# Mutating a minibinder against ErpA

The starting design is a 91-residue helical minibinder modelled against the iron-sulfur cluster insertion protein ErpA.

Target: MKVTLPQTAIDVLKEILNENEDKPKYIRVYFAGFGCSGAFFALALDDKKDTDLEYETNGLKFIMDKVEYAEYGDITIADTGHGFLISVENMPKGGCSCDSGCTGCDN

Starting design: SSYLELALERRLYALMRRMNRAKKRVAEKMGRNVIEVAQPFPDFPDFMDNFLRDPEVDPNDEDTRLLRRLLREFREVLREYMRVEAARANQ

Co-folded model of the target and the binder:
Amino acid sequence: MKVTLPQTAIDVLKEILNENEDKPKYIRVYFAGFGCSGAFFALALDDKKDTDLEYETNGLKFIMDKVEYAEYGDITIADTGHGFLISVENMPKGGCSCDSGCTGCDN
Amino acid sequence: SSYLELALERRLYALMRRMNRAKKRVAEKMGRNVIEVAQPFPDFPDFMDNFLRDPEVDPNDEDTRLLRRLLREFREVLREYMRVEAARANQ
């Protein structure tokens, strides 16, 4: 398992962990559904499970379900200033989850 | 013009911040510790809809209702933003 992220994202995540010392210390990367443009991935603070892979960098510990990692591959996280943007090596092409179809989500 | 497009863009980011805060409070009531993530504007409504479809989400909770209201506003502003962007690109 590998997670690539810039220093700005590292710093923000460390701040989040420091502000949430009463919460689990692992950062879970997980599949969060589909939209018109493809799959979504998200982050949460969680406990490590026996089914997780772990990657440590810069004092941050990342976890992902091993079946999910085998399907999606390496993770890239960017800090947009308005939250994190998560992408994976093997981004699944999503079906349409829009109410009116996926022709540019012409809702 | 670019100033109208910028104003709508700033409105969308403000709505995203409020929606992410509401999502965090809903998630905390479910025992989950979500971290704020971003999506391109066209994808953000679907991202939030996926969260709201979780059967553990209480539809009568005040933060859930707030999130749904903000999502409706986001879609309205996004439609105008996309209209202005398309008009600019065609001129």
């Amino acid at each position: 398992m590998k997670v690539t992220l810039p220093q700005t994202a590292i710093d923000v995540l460390k701040e989040i962990l420091n502000e949430n010392e009463d919460k689990p210390k692992y950062i879970r990367v997980y599949f969060a559904g589909f939209g018109c443009s493809g799959a979504f991935f998200a982050l949460a603070l969680d406990d490590k499970k026996d089914t997780d892979l772990e990657y440590e960098t810069n004092g941050l510990k990342f976890i992902m379900d091993k079946v999910e990692y085998a399907e999606y591959g390496d993770i890239t996280i960017a800090d947009t200033g308005h939250g994190f943007l998560i992408s994976v090596e093997n981004m699944p092409k999503g079906g349409c989850s829009c109410d009116s179809g996926c022709t540019g989500c012409d809702n | 013009s670019s100033y109208l497009e910028l104003a709508l863009e700033r409105r969308l980011y403000a709505l995203m911040r409020r929606m992410n805060r509401a999502k965090k409070r809903v998630a905390e009531k479910m025992g989950r510790n979500v971290i704020e993530v971003a999506q391109p504007f066209p994808d953000f409504p679907d991202f939030m809809d996926n969260f709201l479809r979780d059967p553990e989400v209480d539809p009568n909770d005040e933060d859930t209702r707030l999130l749904r209201r903000l999502l409706r506003e986001f879609r309205e502003v996004l439609r105008e933003y996309m209209r202005v962007e398309a008009a600019r690109a065609n001129q």

A binder loop runs along the target's strands, with N33, I35, E36 and A38 forming backbone hydrogen bonds to target L45, L43 and F84. From the binder's second helix, D43, D46, F47 and N50 cover target F40 and the nearby glycine-rich stretch. All structures here, and every gain, loss or unchanged result, come from computation rather than measurement.

## Trial 1: D43→Y and F47→Y

In the second helix, binder D43 hydrogen-bonds to target S37 and touches F40, while binder F47 rests against target F40 and A42. With both changed to tyrosine, the modelled interface deteriorates sharply, and the pair is rejected. Y43 touches the same residues without the hydrogen bond, and Y47 loses target A42. Either loss could be responsible.

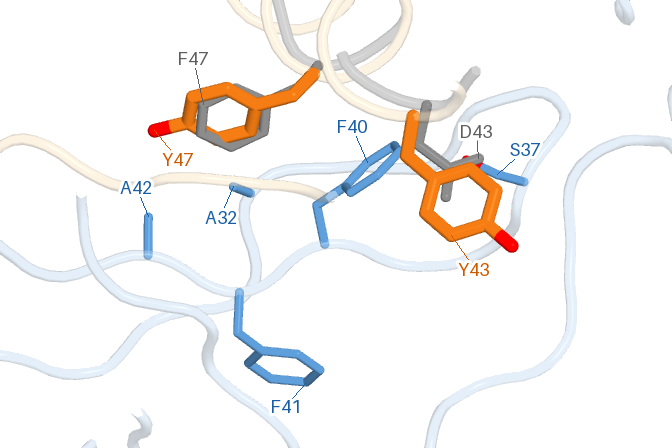
D43→Y and F47→Y near target S37, F40 and A42, with old side chains gray, new ones orange and target residues blue. Throughout, dashed lines are the polar contacts of just the one model drawn; only those that persist from model to model count as bonds in the text.

## Trial 2: P40→I

Binder P40, in the loop, only grazes target L85. Isoleucine here is predicted to bind far worse, so proline stays. I40 brushes target S37 instead, and binder D43 gains contact with that serine. Since proline touches so little, its value may lie in restricting the loop's shape.

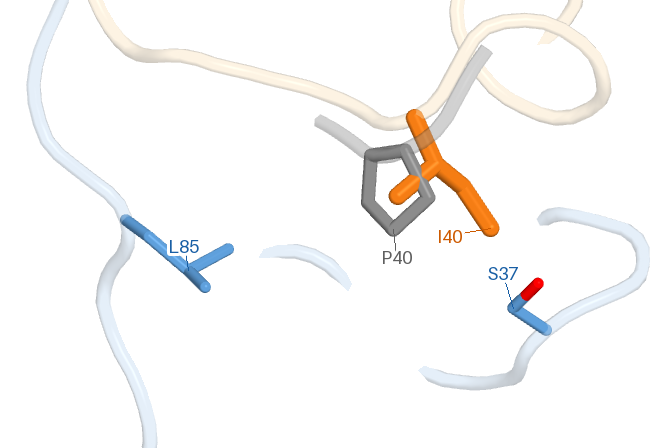
P40→I with target S37 and L85.

## Trial 3: Q39→L and N50→V

Binder Q39 lies against target F40, and binder N50 touches target G33 and hydrogen-bonds to the F34 backbone. Making both hydrophobic leaves predicted binding about the same, and neither mutation is kept. L39 retains target F40, V50 meets G33 and F40, and nearby binder residues add contacts. The extra packing may offset the lost hydrogen bond.

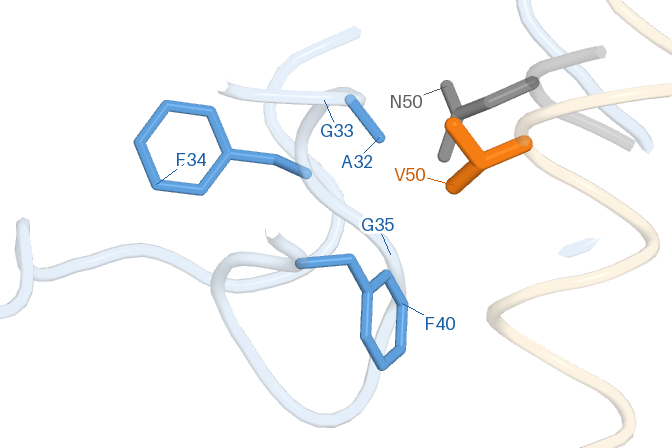
N50→V beside target G33, F34 and F40.

## Trial 4: I35→V and R53→P

Binder loop residue I35 nestles among target L43, A44, L45 and F84, whereas R53, in the second helix, has no lasting target contact. The mutations are predicted to weaken binding greatly and are dropped. The variant cannot be placed reliably on the target. Valine may underfill the hydrophobic site, or proline may disrupt the helix.

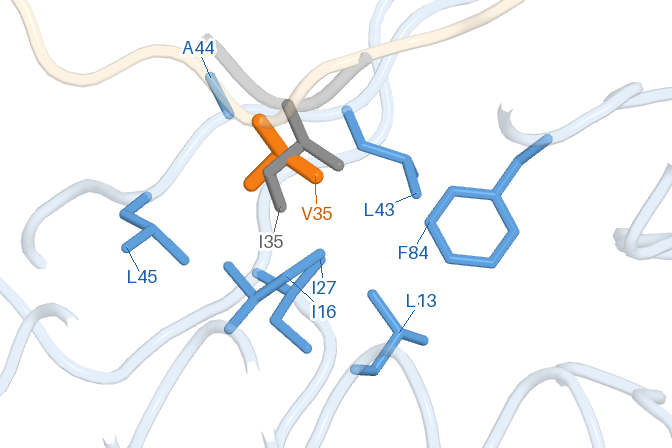
I35→V among target L43, A44, L45 and F84.

## Trial 5: D46→W and R53→L

Binder D46 touches target G35 and F40 and hydrogen-bonds to the C36 backbone, while binder R53 has no regular partner. This variant is predicted to bind worse and is set aside. W46 contacts target G35, C36 and F40 without the hydrogen bond, and L53 remains unengaged. The missing bond is a plausible cause, although the mutations are not separated.

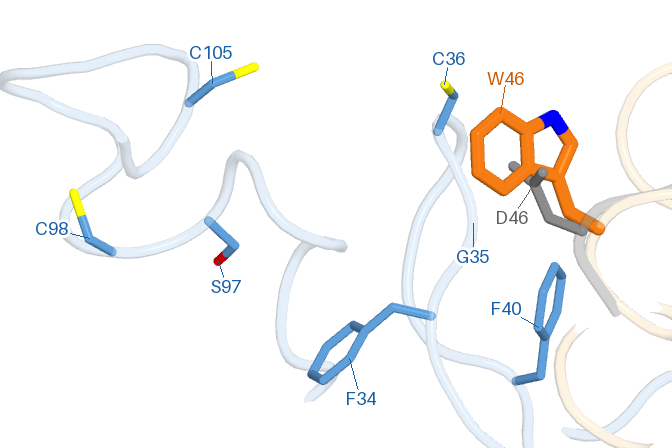
D46→W near target G35, C36 and F40.

## Trial 6: Y13→E

Binder Y13, in the first helix, leans on target H82. The modelled interface is essentially unchanged with glutamate, and tyrosine is retained. E13 still reaches the histidine, suggesting that this contact does not need an aromatic ring.

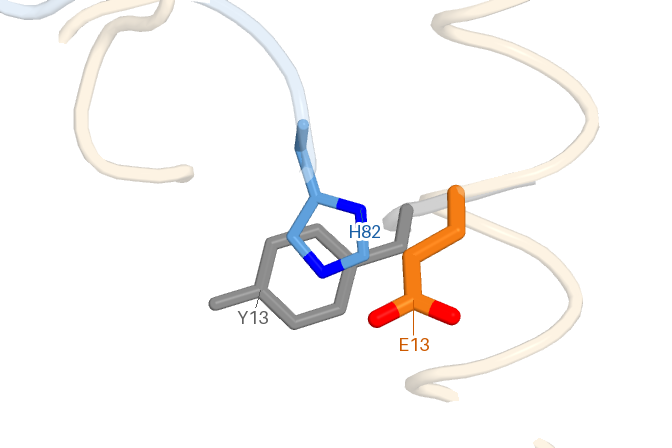
Y13→E next to target H82.

## Trial 7: Q39→H

Binder Q39, which contacts target F40 from the loop, becomes histidine. Predicted binding holds level, so the starting design remains the best design so far. H39 touches target L85 as well as F40, but the added contact brings no evident benefit.

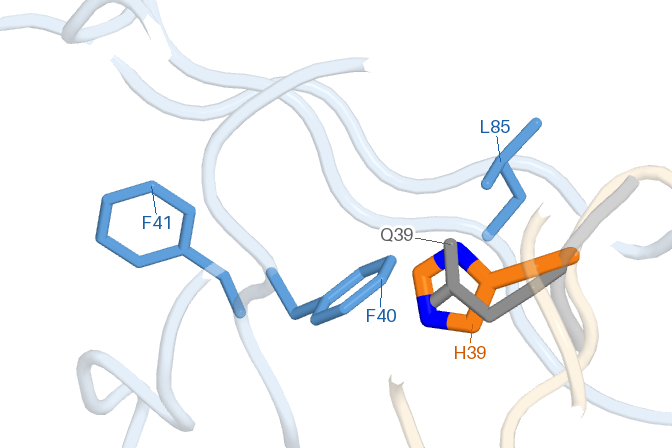
Q39→H with target F40, F41 and L85.

## Trial 8: A38→G

Binder A38 touches target T80 and G83 and shares a backbone hydrogen bond with F84. Removing its methyl group is predicted to strengthen binding, and this variant becomes the best design so far. G38 keeps the hydrogen bond but gives up the other contacts, while binder F47 now reaches target A32. Glycine's small size and backbone freedom may let the loop and second helix settle more favorably.

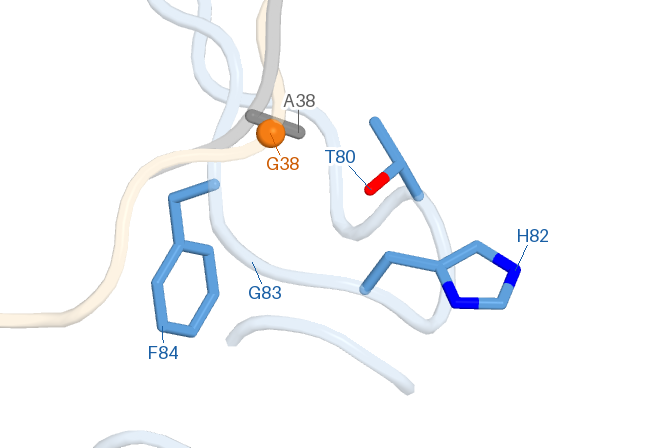
A38→G beside target T80, G83 and F84.

## Trial 9: D43→N and F47→I

In the G38 design, binder D43 hydrogen-bonds to target S37 and touches F40, and binder F47 spans target A32, F40 and A42. The double mutant is predicted to bind much worse and is discarded. Both new residues touch only target F40. The binder shifts, and its N50 exchanges target G33 and F34 for a hydrogen bond to the A32 backbone. As in trial 1, losing the carboxylate, the phenyl ring's fit or both probably loosens this helix's hold.

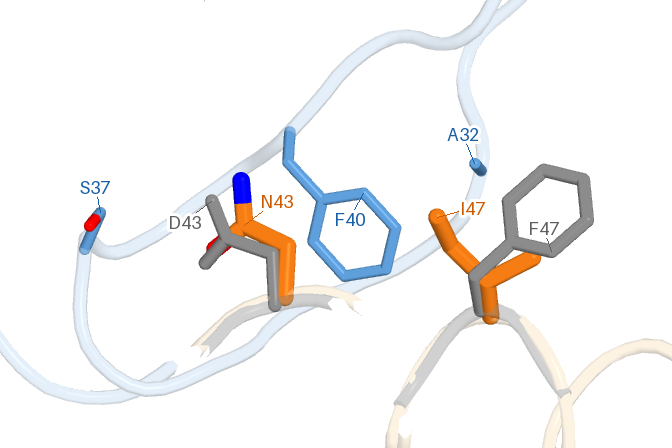
D43→N and F47→I near target A32, S37 and F40, with the old binder superimposed on the new placement.

## Trial 10: K23→H and E28→R

In the first helix, binder K23 lightly brushes target Y30, and binder E28 just reaches the target's own K23. The modelled interface improves, and both mutations join G38 in the best design so far. H23 has no persistent contact. R28 hydrogen-bonds to target N20 but lies near the like charge of target K23, which loses a hydrogen bond to binder N33. These mixed changes do not clearly explain the gain, and neither mutation can be credited alone.

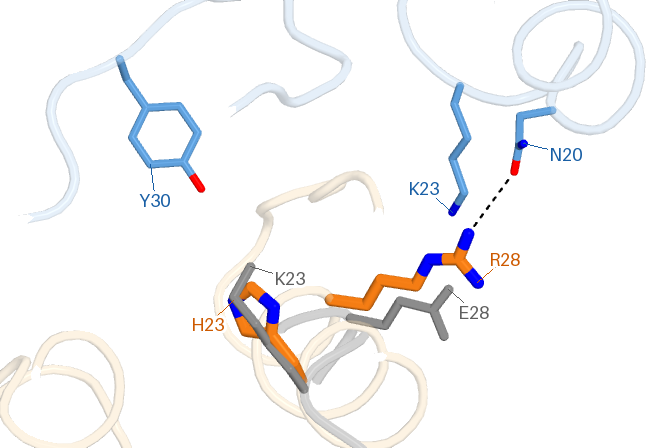
K23→H and E28→R on the binder, with target N20, K23 and Y30.

## Trial 11: V34→R and D43→Q

Binder loop residue V34 skims target Y30, L43 and A44, while binder D43 engages target S37 and F40. Predicted binding weakens severely, and the mutations are not adopted. No dependable bound arrangement emerges. A long, charged arginine may fit poorly beside this largely hydrophobic surface, or glutamine may fail to replace aspartate's hydrogen bond.

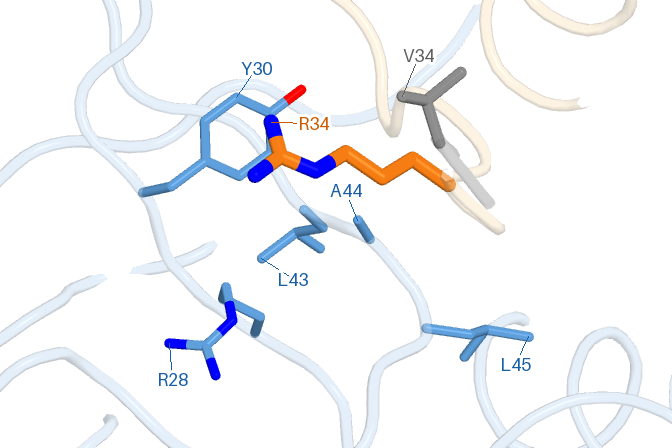
V34→R near target Y30, L43 and A44, with the variant superimposed on the earlier design's placement.

## Trial 12: E36→L and R75→M

Binder E36 pairs through its backbone with target F84, and binder R75, in the third helix, makes no consistent contact. The modelled interface deteriorates greatly, so both residues stay as they were. The binder shifts, L36 loses the backbone bond and only grazes target L43, and R28 loses its bond to target N20. Leucine may favor a different loop placement, though an effect of M75 on the fold cannot be excluded.

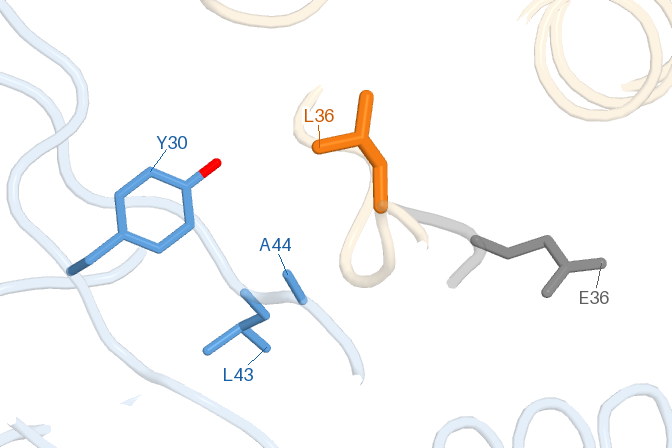
E36→L near target Y30, L43 and A44, with the old binder superimposed on the new placement.

## Trial 13: R28→Y and R53→F

Binder R28 hydrogen-bonds to target N20 close to target K23, while binder R53 lacks a stable partner. Aromatic replacements make little difference to predicted binding and are not kept. Y28 lies against target K23, and F53 finds no partner either. New packing and relief of charge repulsion may balance the lost hydrogen bond, or that bond may matter little.

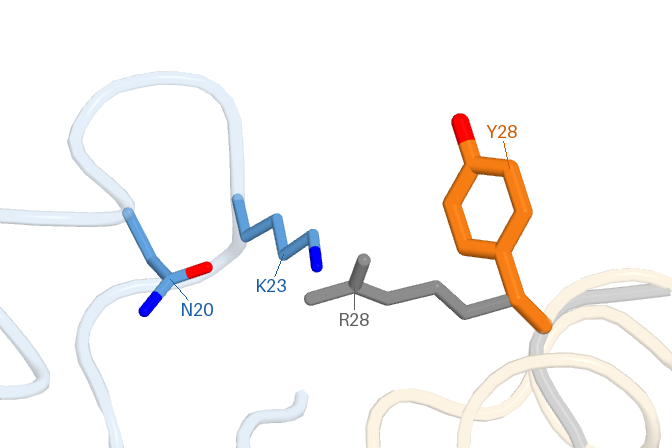
R28→Y with target N20 and K23.

## Trial 14: E36→K

Binder E36, backbone-bonded to target F84, has its charge reversed. The variant is predicted to bind about equally well and is not carried forward. K36 preserves the bond and adds contact with target G83 and F84, while binder N50 loses target G33. The negative charge therefore seems dispensable, and its removal is unlikely to explain trial 12.

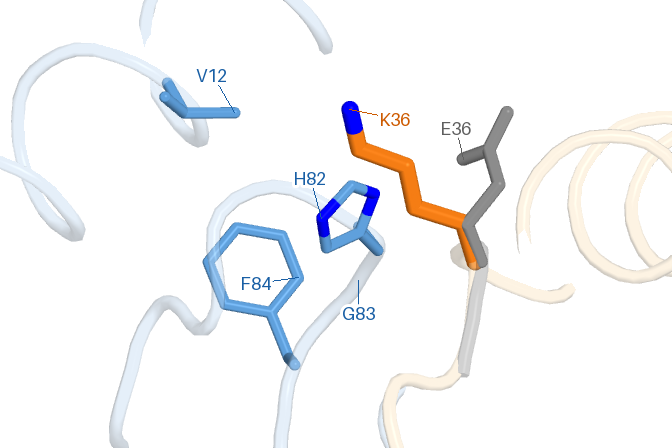
E36→K beside target G83 and F84.

## Trial 15: R53→E

Binder R53, without a sustained target contact, becomes glutamate. The modelled interface neither improves nor deteriorates appreciably, and arginine stays. E53 is equally uninvolved, which probably explains why either charge serves.

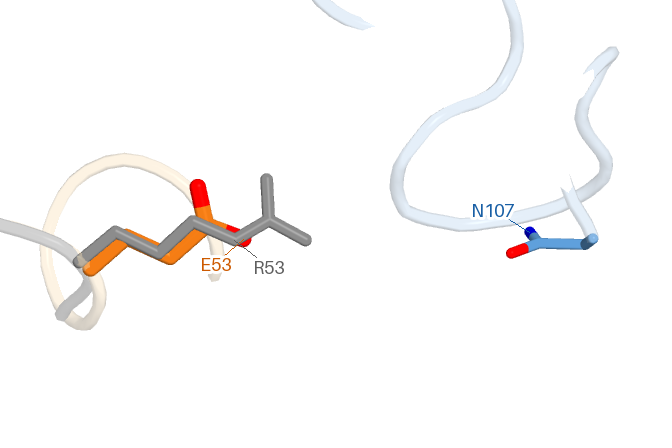
R53→E with target N107.

## Trial 16: D49→L

Binder D49, in the second helix, makes no regular contact with the target. Leucine has a neutral effect on predicted binding and is not retained. L49 gains no steady partner, and binder R28 loses its hydrogen bond to target N20, again suggesting that this bond is not essential.

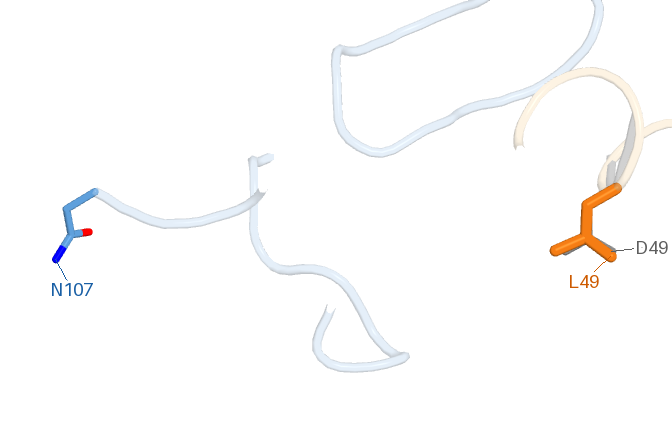
D49→L with target N107.

## Final design

The overall best design carries K23→H, E28→R and A38→G. It is predicted to bind far better than the starting design, and its interface is modelled with confidence.

Final sequence: SSYLELALERRLYALMRRMNRAHKRVARKMGRNVIEVGQPFPDFPDFMDNFLRDPEVDPNDEDTRLLRRLLREFREVLREYMRVEAARANQ

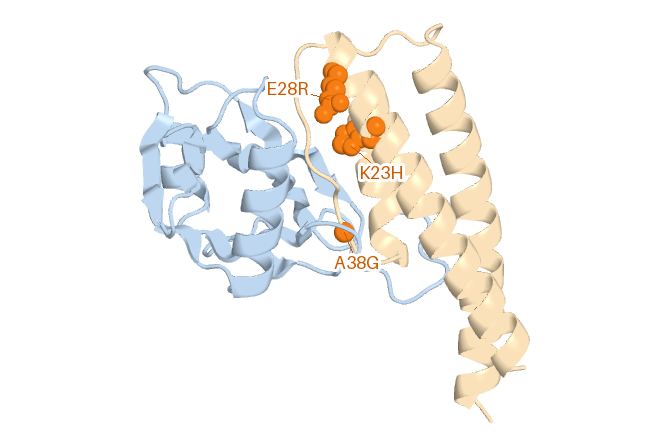
The final complex, with the target pale blue, the binder pale orange and side chains that differ from the start as orange spheres.

## What ErpA wants from a binder

The predictions favor a loop whose backbone, at binder positions 33, 35, 36 and 38, pairs with target L45, L43 and F84. They favor glycine over alanine at 38 and proline over isoleucine at 40. Hydrophobic I35 fills the site among those target residues and, like V34, is best retained, although both were changed only alongside other mutations.

On the second helix, the favored pattern is phenylalanine at 47 against target A32, F40 and A42, with short hydrogen-bonding aspartates at 43 and 46 facing target S37 and C36. This evidence also comes from paired mutations, as does the preference for binder H23 with R28.

Binder positions 13, 39, 49 and 50 tolerate the substitutions tried, as 36 tolerates lysine and 53 glutamate or phenylalanine, so added contacts alone do not ensure a predicted gain. The predictions argue against disturbing the loop's backbone pairing, replacing D43 and F47 together, or trading the aspartates' hydrogen bonds for bulk. Proline within the second helix is probably also best avoided.